User: This nanobody is designed against a DUF2147 domain-containing protein from Lichenibacterium ramalinae.

Target: MPCPRSLISGLVLSTVWFGSCAAGTAGAEGVWTREDGAGSVRIARCGDALCGHIVWLRDAAGPGRMGDRVFYDMKASAADRWSGSAHNPEDGRDYAGTMVLAGDRLVTEGCALGGLVCKTVRFLRRP

Starting design: QVQLQESGGGLVQAGGSLRLSCAASGNIDDTASLGWYRQAPGKEREFVAAIRLLNPIKYADSVKGRFTISRDNAKNTVYLQMNSLKPEDTAVYYCASLNRRYWGQGTQVTVSS

Predicted starting complex, target first:
Amino acid sequence: MPCPRSLISGLVLSTVWFGSCAAGTAGAEGVWTREDGAGSVRIARCGDALCGHIVWLRDAAGPGRMGDRVFYDMKASAADRWSGSAHNPEDGRDYAGTMVLAGDRLVTEGCALGGLVCKTVRFLRRP
Amino acid sequence: QVQLQESGGGLVQAGGSLRLSCAASGNIDDTASLGWYRQAPGKEREFVAAIRLLNPIKYADSVKGRFTISRDNAKNTVYLQMNSLKPEDTAVYYCASLNRRYWGQGTQVTVSS
């Protein structure tokens, strides 16, 4: 969403527009499906950050559960980048997570053990 | 499935240089972040360098300033340029995915004094 800003001249003070750009969080919100088709997450605002919860799983008998929170405390570090935490139900481990939005793709990387163990997941936006 | 194939090892005199290559094939997520590890005889395998998808490149302290990791995306190949080699760099060098699921067979590097 573009954030137009209006500057107030000394003649007219009736239109003070404080454009608070939410572009850093609005672009990543929505439903995202893993490119390998294994599942989908909904990314939504949780306070001043983004959270992600599982909303669909191809393999219902696997380690993940519907509604599991797999991204949390994801705070914007740039217009198209967030950093926070990721939880992987497969290994029960939390990772330092990074998300980057690139068009209709959300690319994530989570790292643990001082950055020596990393996992990457790519998502496509669900129409 | 992921396959990792190292090459470029060999015998070199101290102070010399070698470039190792790791050709990767398979799942794009599993090969997005790759690293180099090494194991000298009688020692545990140790981390050398990692090239990570969304995070900065990482080096072990013992190789900083001498080794450079890089990637050629068109060839799906990761390189380790090793300069100013020392006898203590002698080891089998392994390429691995950073999720630690996939490992190459290793390539021998021997640095003679």

How does it sit?

Advisor: It lies across several target strands and a nearby loop. Structures and binding effects are all computational estimates, with no experimental test behind them. Numbering runs sequentially along each chain, without an antibody scheme.

CDR1 meets target T120 and R122. In CDR2, binder L54 rests among target T98, V100, V107, T108 and E109, while several backbone and side-chain groups hydrogen-bond to that glutamate. CDR3 pairs its backbone with target C118, and framework F47 touches target L116.

User: What does L to R at position 54 do? Besides its packing, that leucine's backbone bonds to target R81 and E109.

Advisor: Predicted affinity decreases sharply, and no reliable bound arrangement emerges. A long, charged side chain probably fits poorly against the target's valines and close to its R81.

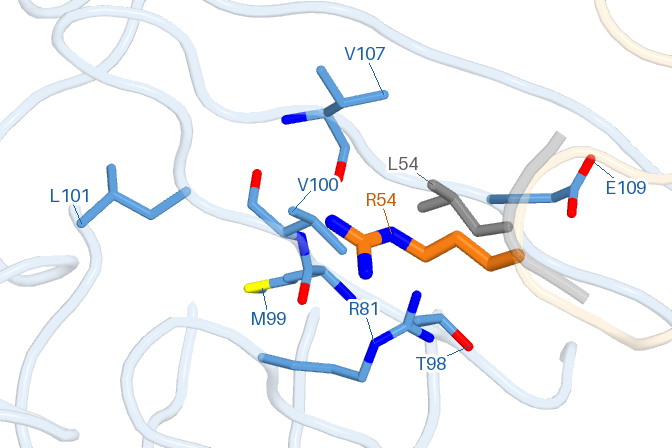
L to R at position 54, overlaid on the parent's pose near target R81, V100, V107 and E109, with the old side chain gray, the new one orange and target residues blue. These views use one predicted model apiece and draw its polar contacts as dashes; only those that persist from model to model count as bonds in the text.

User: And R to H at position 52, in CDR2? The arginine lies against target C118 and bonds to the G115 backbone.

Advisor: This design ranks lower than the parent sequence. Histidine keeps both interactions and also touches target E109, so the contacts don't explain the drop. Losing positive charge near that glutamate may contribute.

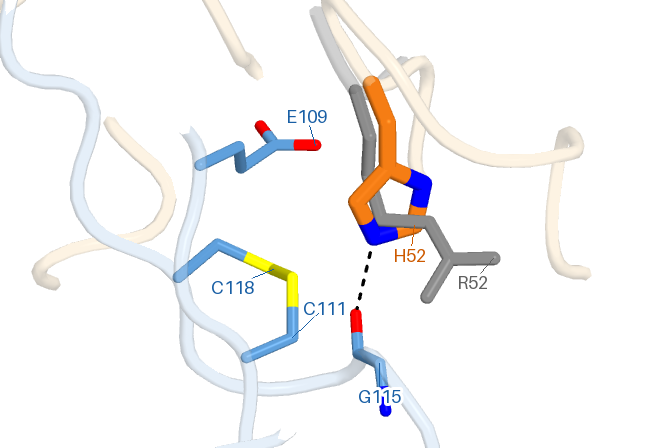
R to H at position 52, with target E109, G115 and C118.

User: What about I to P at position 57, a CDR2 residue with no consistent target contact?

Advisor: It is predicted to bind more tightly and becomes the parent sequence. Proline makes no steady contact either, and binder R52 loses its bond to target G115. Contacts offer no explanation, though proline may stiffen the backbone in a useful shape.

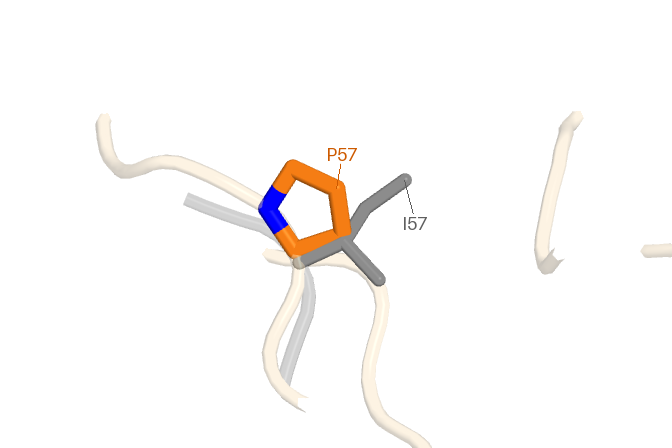
I to P at position 57, with no target residue near enough to draw.

User: In CDR1, D29 touches target T120 and forms a salt bridge with R122. How does D to S at position 29 fare?

Advisor: It scores far below the parent sequence, and its placement is uncertain. Serine is short and neutral, so the missing charge pairing is the likely cause.

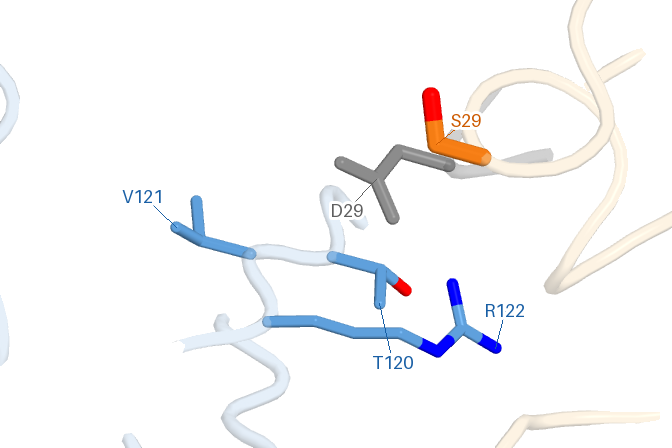
D to S at position 29, overlaid on the parent's pose beside target T120, V121 and R122.

User: Take R to N at position 52 with L to M at position 98. Both old side chains contact target C118, and L98, in CDR3, also pairs backbones with it.

Advisor: Together they are predicted to be very damaging, leaving no dependable pose. Both could disturb the fit around target C118, but their effects can't be separated.

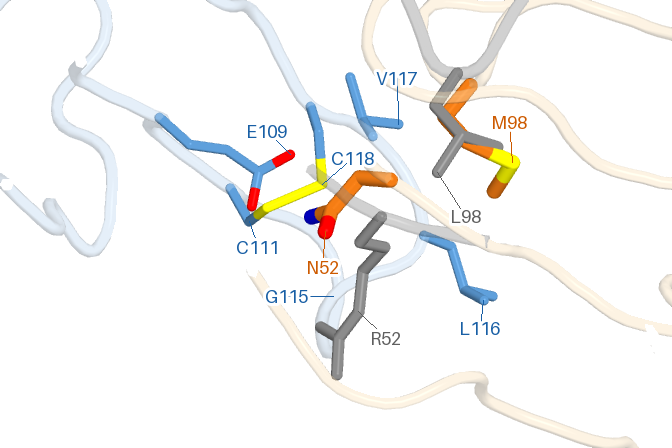
R to N at position 52 and L to M at position 98, overlaid on the parent's pose near target E109, V117 and C118.

User: How about I to R at position 28 with L to D at position 53? In CDR1, I28 leans on target R122. In CDR2, L53 touches target T120 and bonds to E109 through its backbone.

Advisor: This design ranks far lower, with no convincing bound structure. Each substitution brings a charge near a like one, arginine by target R122 and aspartate by E109, so either might be responsible.

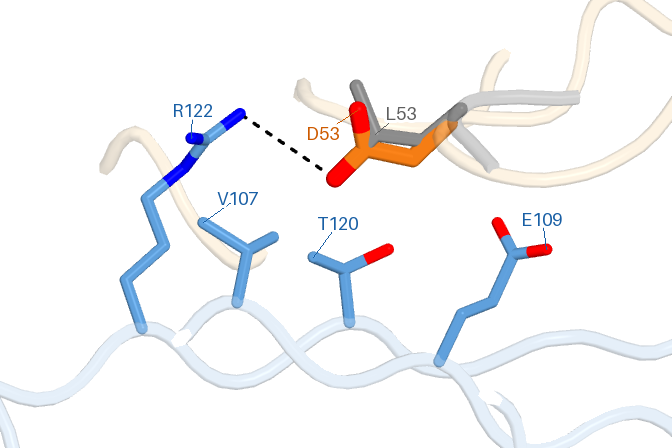
L to D at position 53, with target V107, E109, T120 and R122.

User: What of L to I at position 98, where leucine packs and pairs backbones with target C118?

Advisor: Predicted affinity decreases steeply, and the binder finds no clear position. Isoleucine matches leucine's size but branches nearer the backbone, which suggests that exact shape matters here.

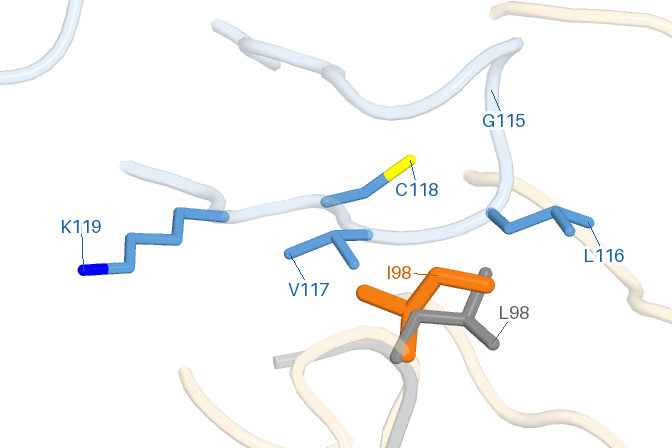
L to I at position 98, overlaid on the parent's pose by target V117, C118 and K119.

User: And L to F at position 98, at that same contact with target C118?

Advisor: It is predicted to bind far more weakly, again without a trustworthy pose. The ring may be too bulky to let the backbones pair.

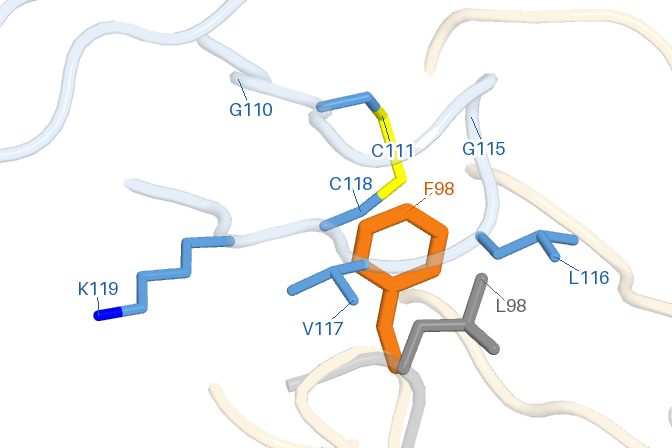
L to F at position 98, overlaid on the parent's pose by target C111, V117 and C118.

User: What happens with L to M at position 54, where leucine nestles against target V100 and V107?

Advisor: The design scores far below the parent sequence, and the binding geometry is unresolved. Methionine is also nonpolar, so the site seems to need leucine's compact, branched shape as well.

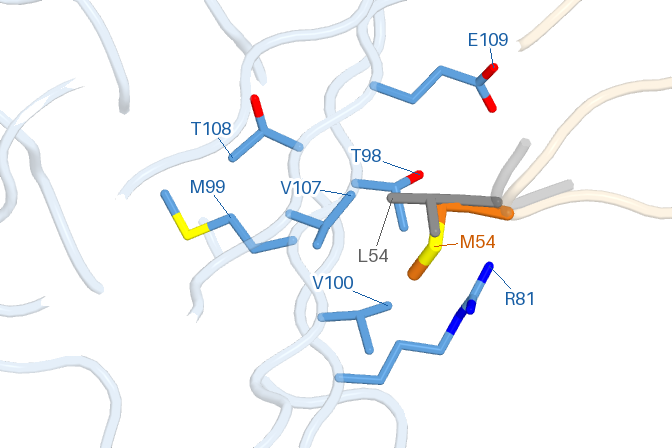
L to M at position 54, overlaid on the parent's pose among target T98, V100 and V107.

User: In CDR2, N55 bonds to target E109 through both backbone and side chain. What does N to S at position 55 do?

Advisor: Predicted affinity decreases. Serine only grazes target T98 and E109, and binder N99 loses a contact with target K119. The missing hydrogen bonds probably account for the drop in this design.

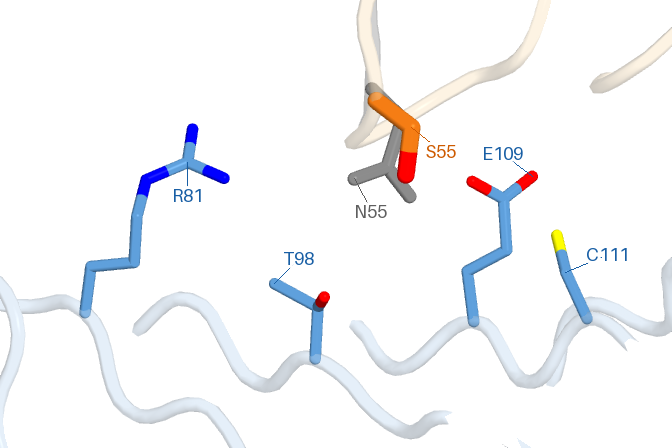
N to S at position 55, with target R81, T98 and E109.

User: Suppose N to S at position 55 comes with K to L at position 58. N55 bonds to target E109, while K58, also in CDR2, bonds to the target's G114 backbone and touches L116.

Advisor: The pair is predicted to be advantageous, and both are carried forward. Serine now makes both kinds of bond to target E109, and L58 rests on G115. Binder R52 regains its G115 bond, though N99 again loses target K119. Since serine alone ranks lower, the leucine appears decisive, perhaps by seating CDR2 so that serine can reach.

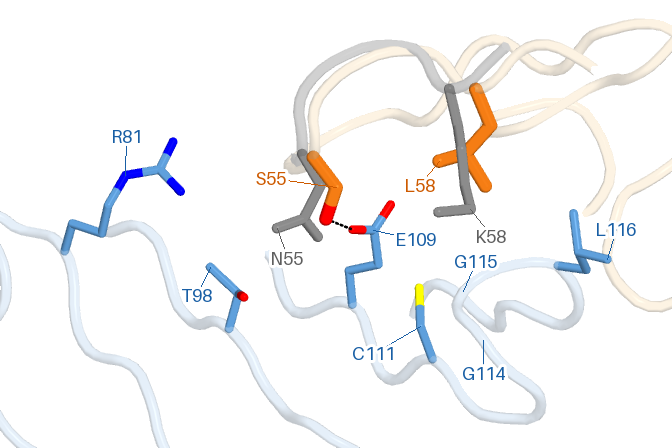
N to S at position 55 and K to L at position 58, with target E109, G114, G115 and L116.

User: How does L to F at position 54 fare, in leucine's spot among target T98, V100 and V107?

Advisor: It ranks far lower, with no well-defined complex. As with arginine and methionine, the replacement probably cannot reproduce leucine's close fit.

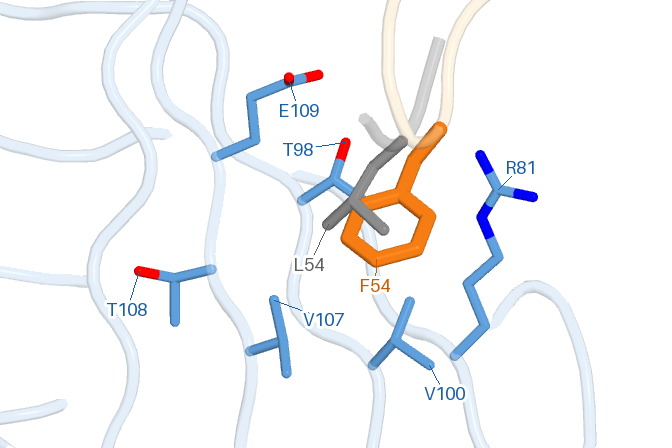
L to F at position 54, with target T98, V100, V107 and E109.

User: What about I to R at position 28 alone, replacing the isoleucine against target R122?

Advisor: Predicted affinity increases, making this the parent sequence. Arginine forms a salt bridge with target E35, still packs against R122 and adds a backbone hydrogen bond to it. These gains apparently outweigh the nearby positive charges of target R105 and R122. That points to aspartate 53 as the problem in the earlier pair, although the parent sequence has since changed.

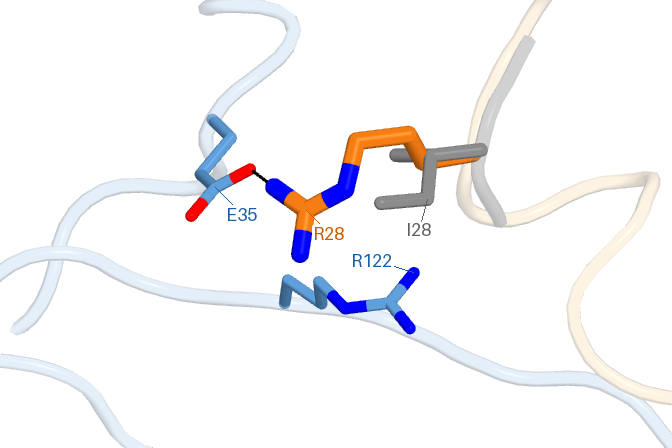
I to R at position 28, with target E35 and R122.

User: Consider L to F at position 53 with N to S at position 99. L53 now contacts only target E109, through its backbone, and N99, in CDR3, pairs backbones with target C118.

Advisor: This design is predicted to bind more weakly. Both backbone interactions survive, and the ring reaches target V107 and R122. It might crowd that area, but neither substitution is isolated.

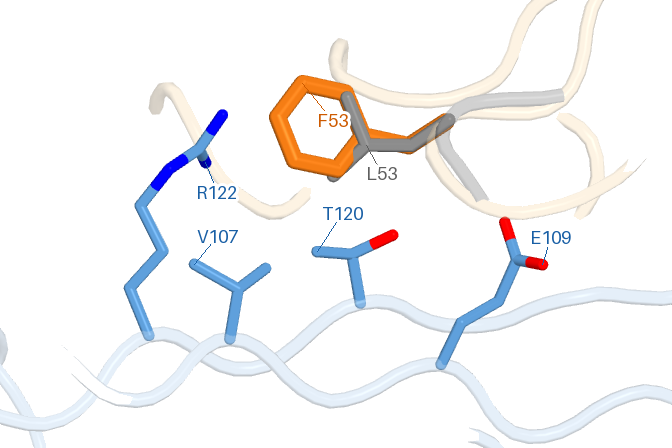
L to F at position 53, with target V107, E109, T120 and R122.

User: And L to V at position 53 with N to S at position 99, at those same backbone links to target E109 and C118?

Advisor: The pair is predicted to be tolerated, ranking about level, and the parent sequence stays. Both links hold, V53 touches target T120, and S99 touches K119. However, binder S33 loses its bond to target E109, and binder D29 comes near the like-charged target D36. Since both designs share S99, phenylalanine seems the likelier cause of the previous drop.

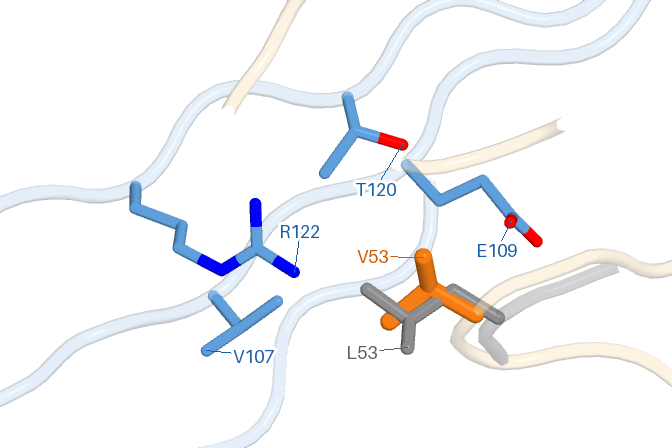
L to V at position 53, with target V107, E109, T120 and R122.

User: What about R to K at position 52 with L to V at position 58? Here R52 lies against target C118, and L58 against G115.

Advisor: The design scores below the parent sequence. Lysine keeps the C118 contact and bonds to the target's G115 backbone, while valine touches L116 instead of G115. Slightly poorer packing at either position is possible, but the contacts don't settle it.

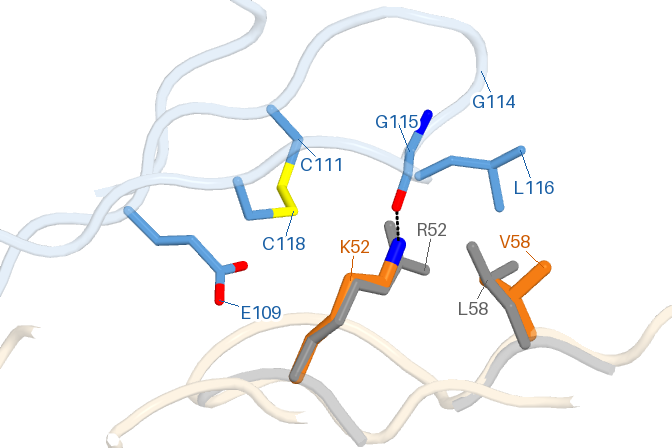
R to K at position 52 and L to V at position 58, with target G115, L116 and C118.

User: What does L to W at position 98 do to leucine's packing and backbone pairing with target C118?

Advisor: It is predicted to be very damaging. Tryptophan spreads over target V117, C118 and K119 and bonds to the C118 backbone, while binder L58 gains a contact with target L116. But the backbone pairing of binder positions 98 and 99 with C118 disappears, as does the bond from binder S33 to target E109. The large ring probably pushes CDR3 out of alignment.

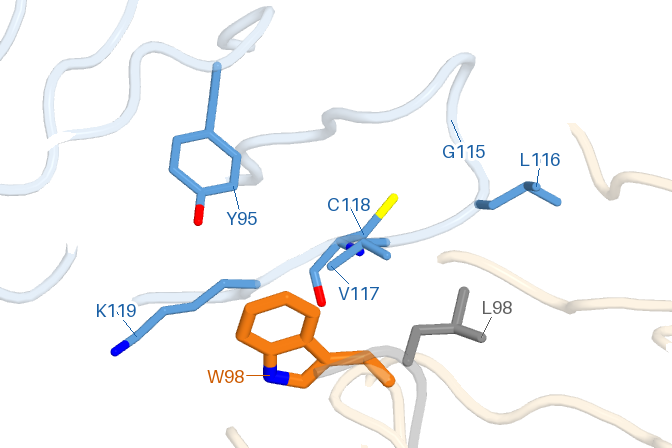
L to W at position 98, with target V117, C118 and K119.

User: Which design comes out best, and what does this target want?

Advisor: The best carries I to R at position 28, N to S at position 55, I to P at position 57 and K to L at position 58. It ranks far above the starting design, with a confidently modelled interface.

Final design: QVQLQESGGGLVQAGGSLRLSCAASGNRDDTASLGWYRQAPGKEREFVAAIRLLSPPLYADSVKGRFTISRDNAKNTVYLQMNSLKPEDTAVYYCASLNRRYWGQGTQVTVSS

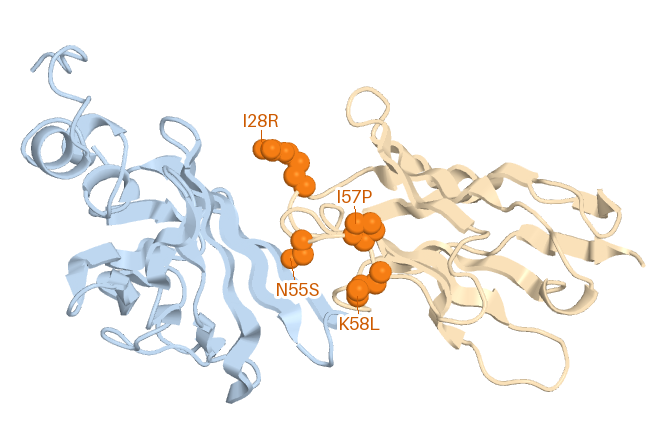
The whole final complex, with the target pale blue, the binder pale orange and the changed side chains as orange spheres.

The predictions favor leucine at binder position 54, against target V100 and V107, and at position 98, where CDR3 pairs with target C118. They favor hydrogen bonds from positions 33, 53, 54 and 55 to target E109, and complementary charges in CDR1: D29 for target R122, and R28 for target E35. Arginine is preferred at 52, proline at 57, and leucine at 58 alongside serine at 55.

They disfavor every replacement tried at 54 and 98, even similar nonpolar ones, along with losing the acid at 29 or introducing serine at 55 alone. At 53, a modest aliphatic side chain looks safer than an acid or a ring, though that evidence comes from paired substitutions.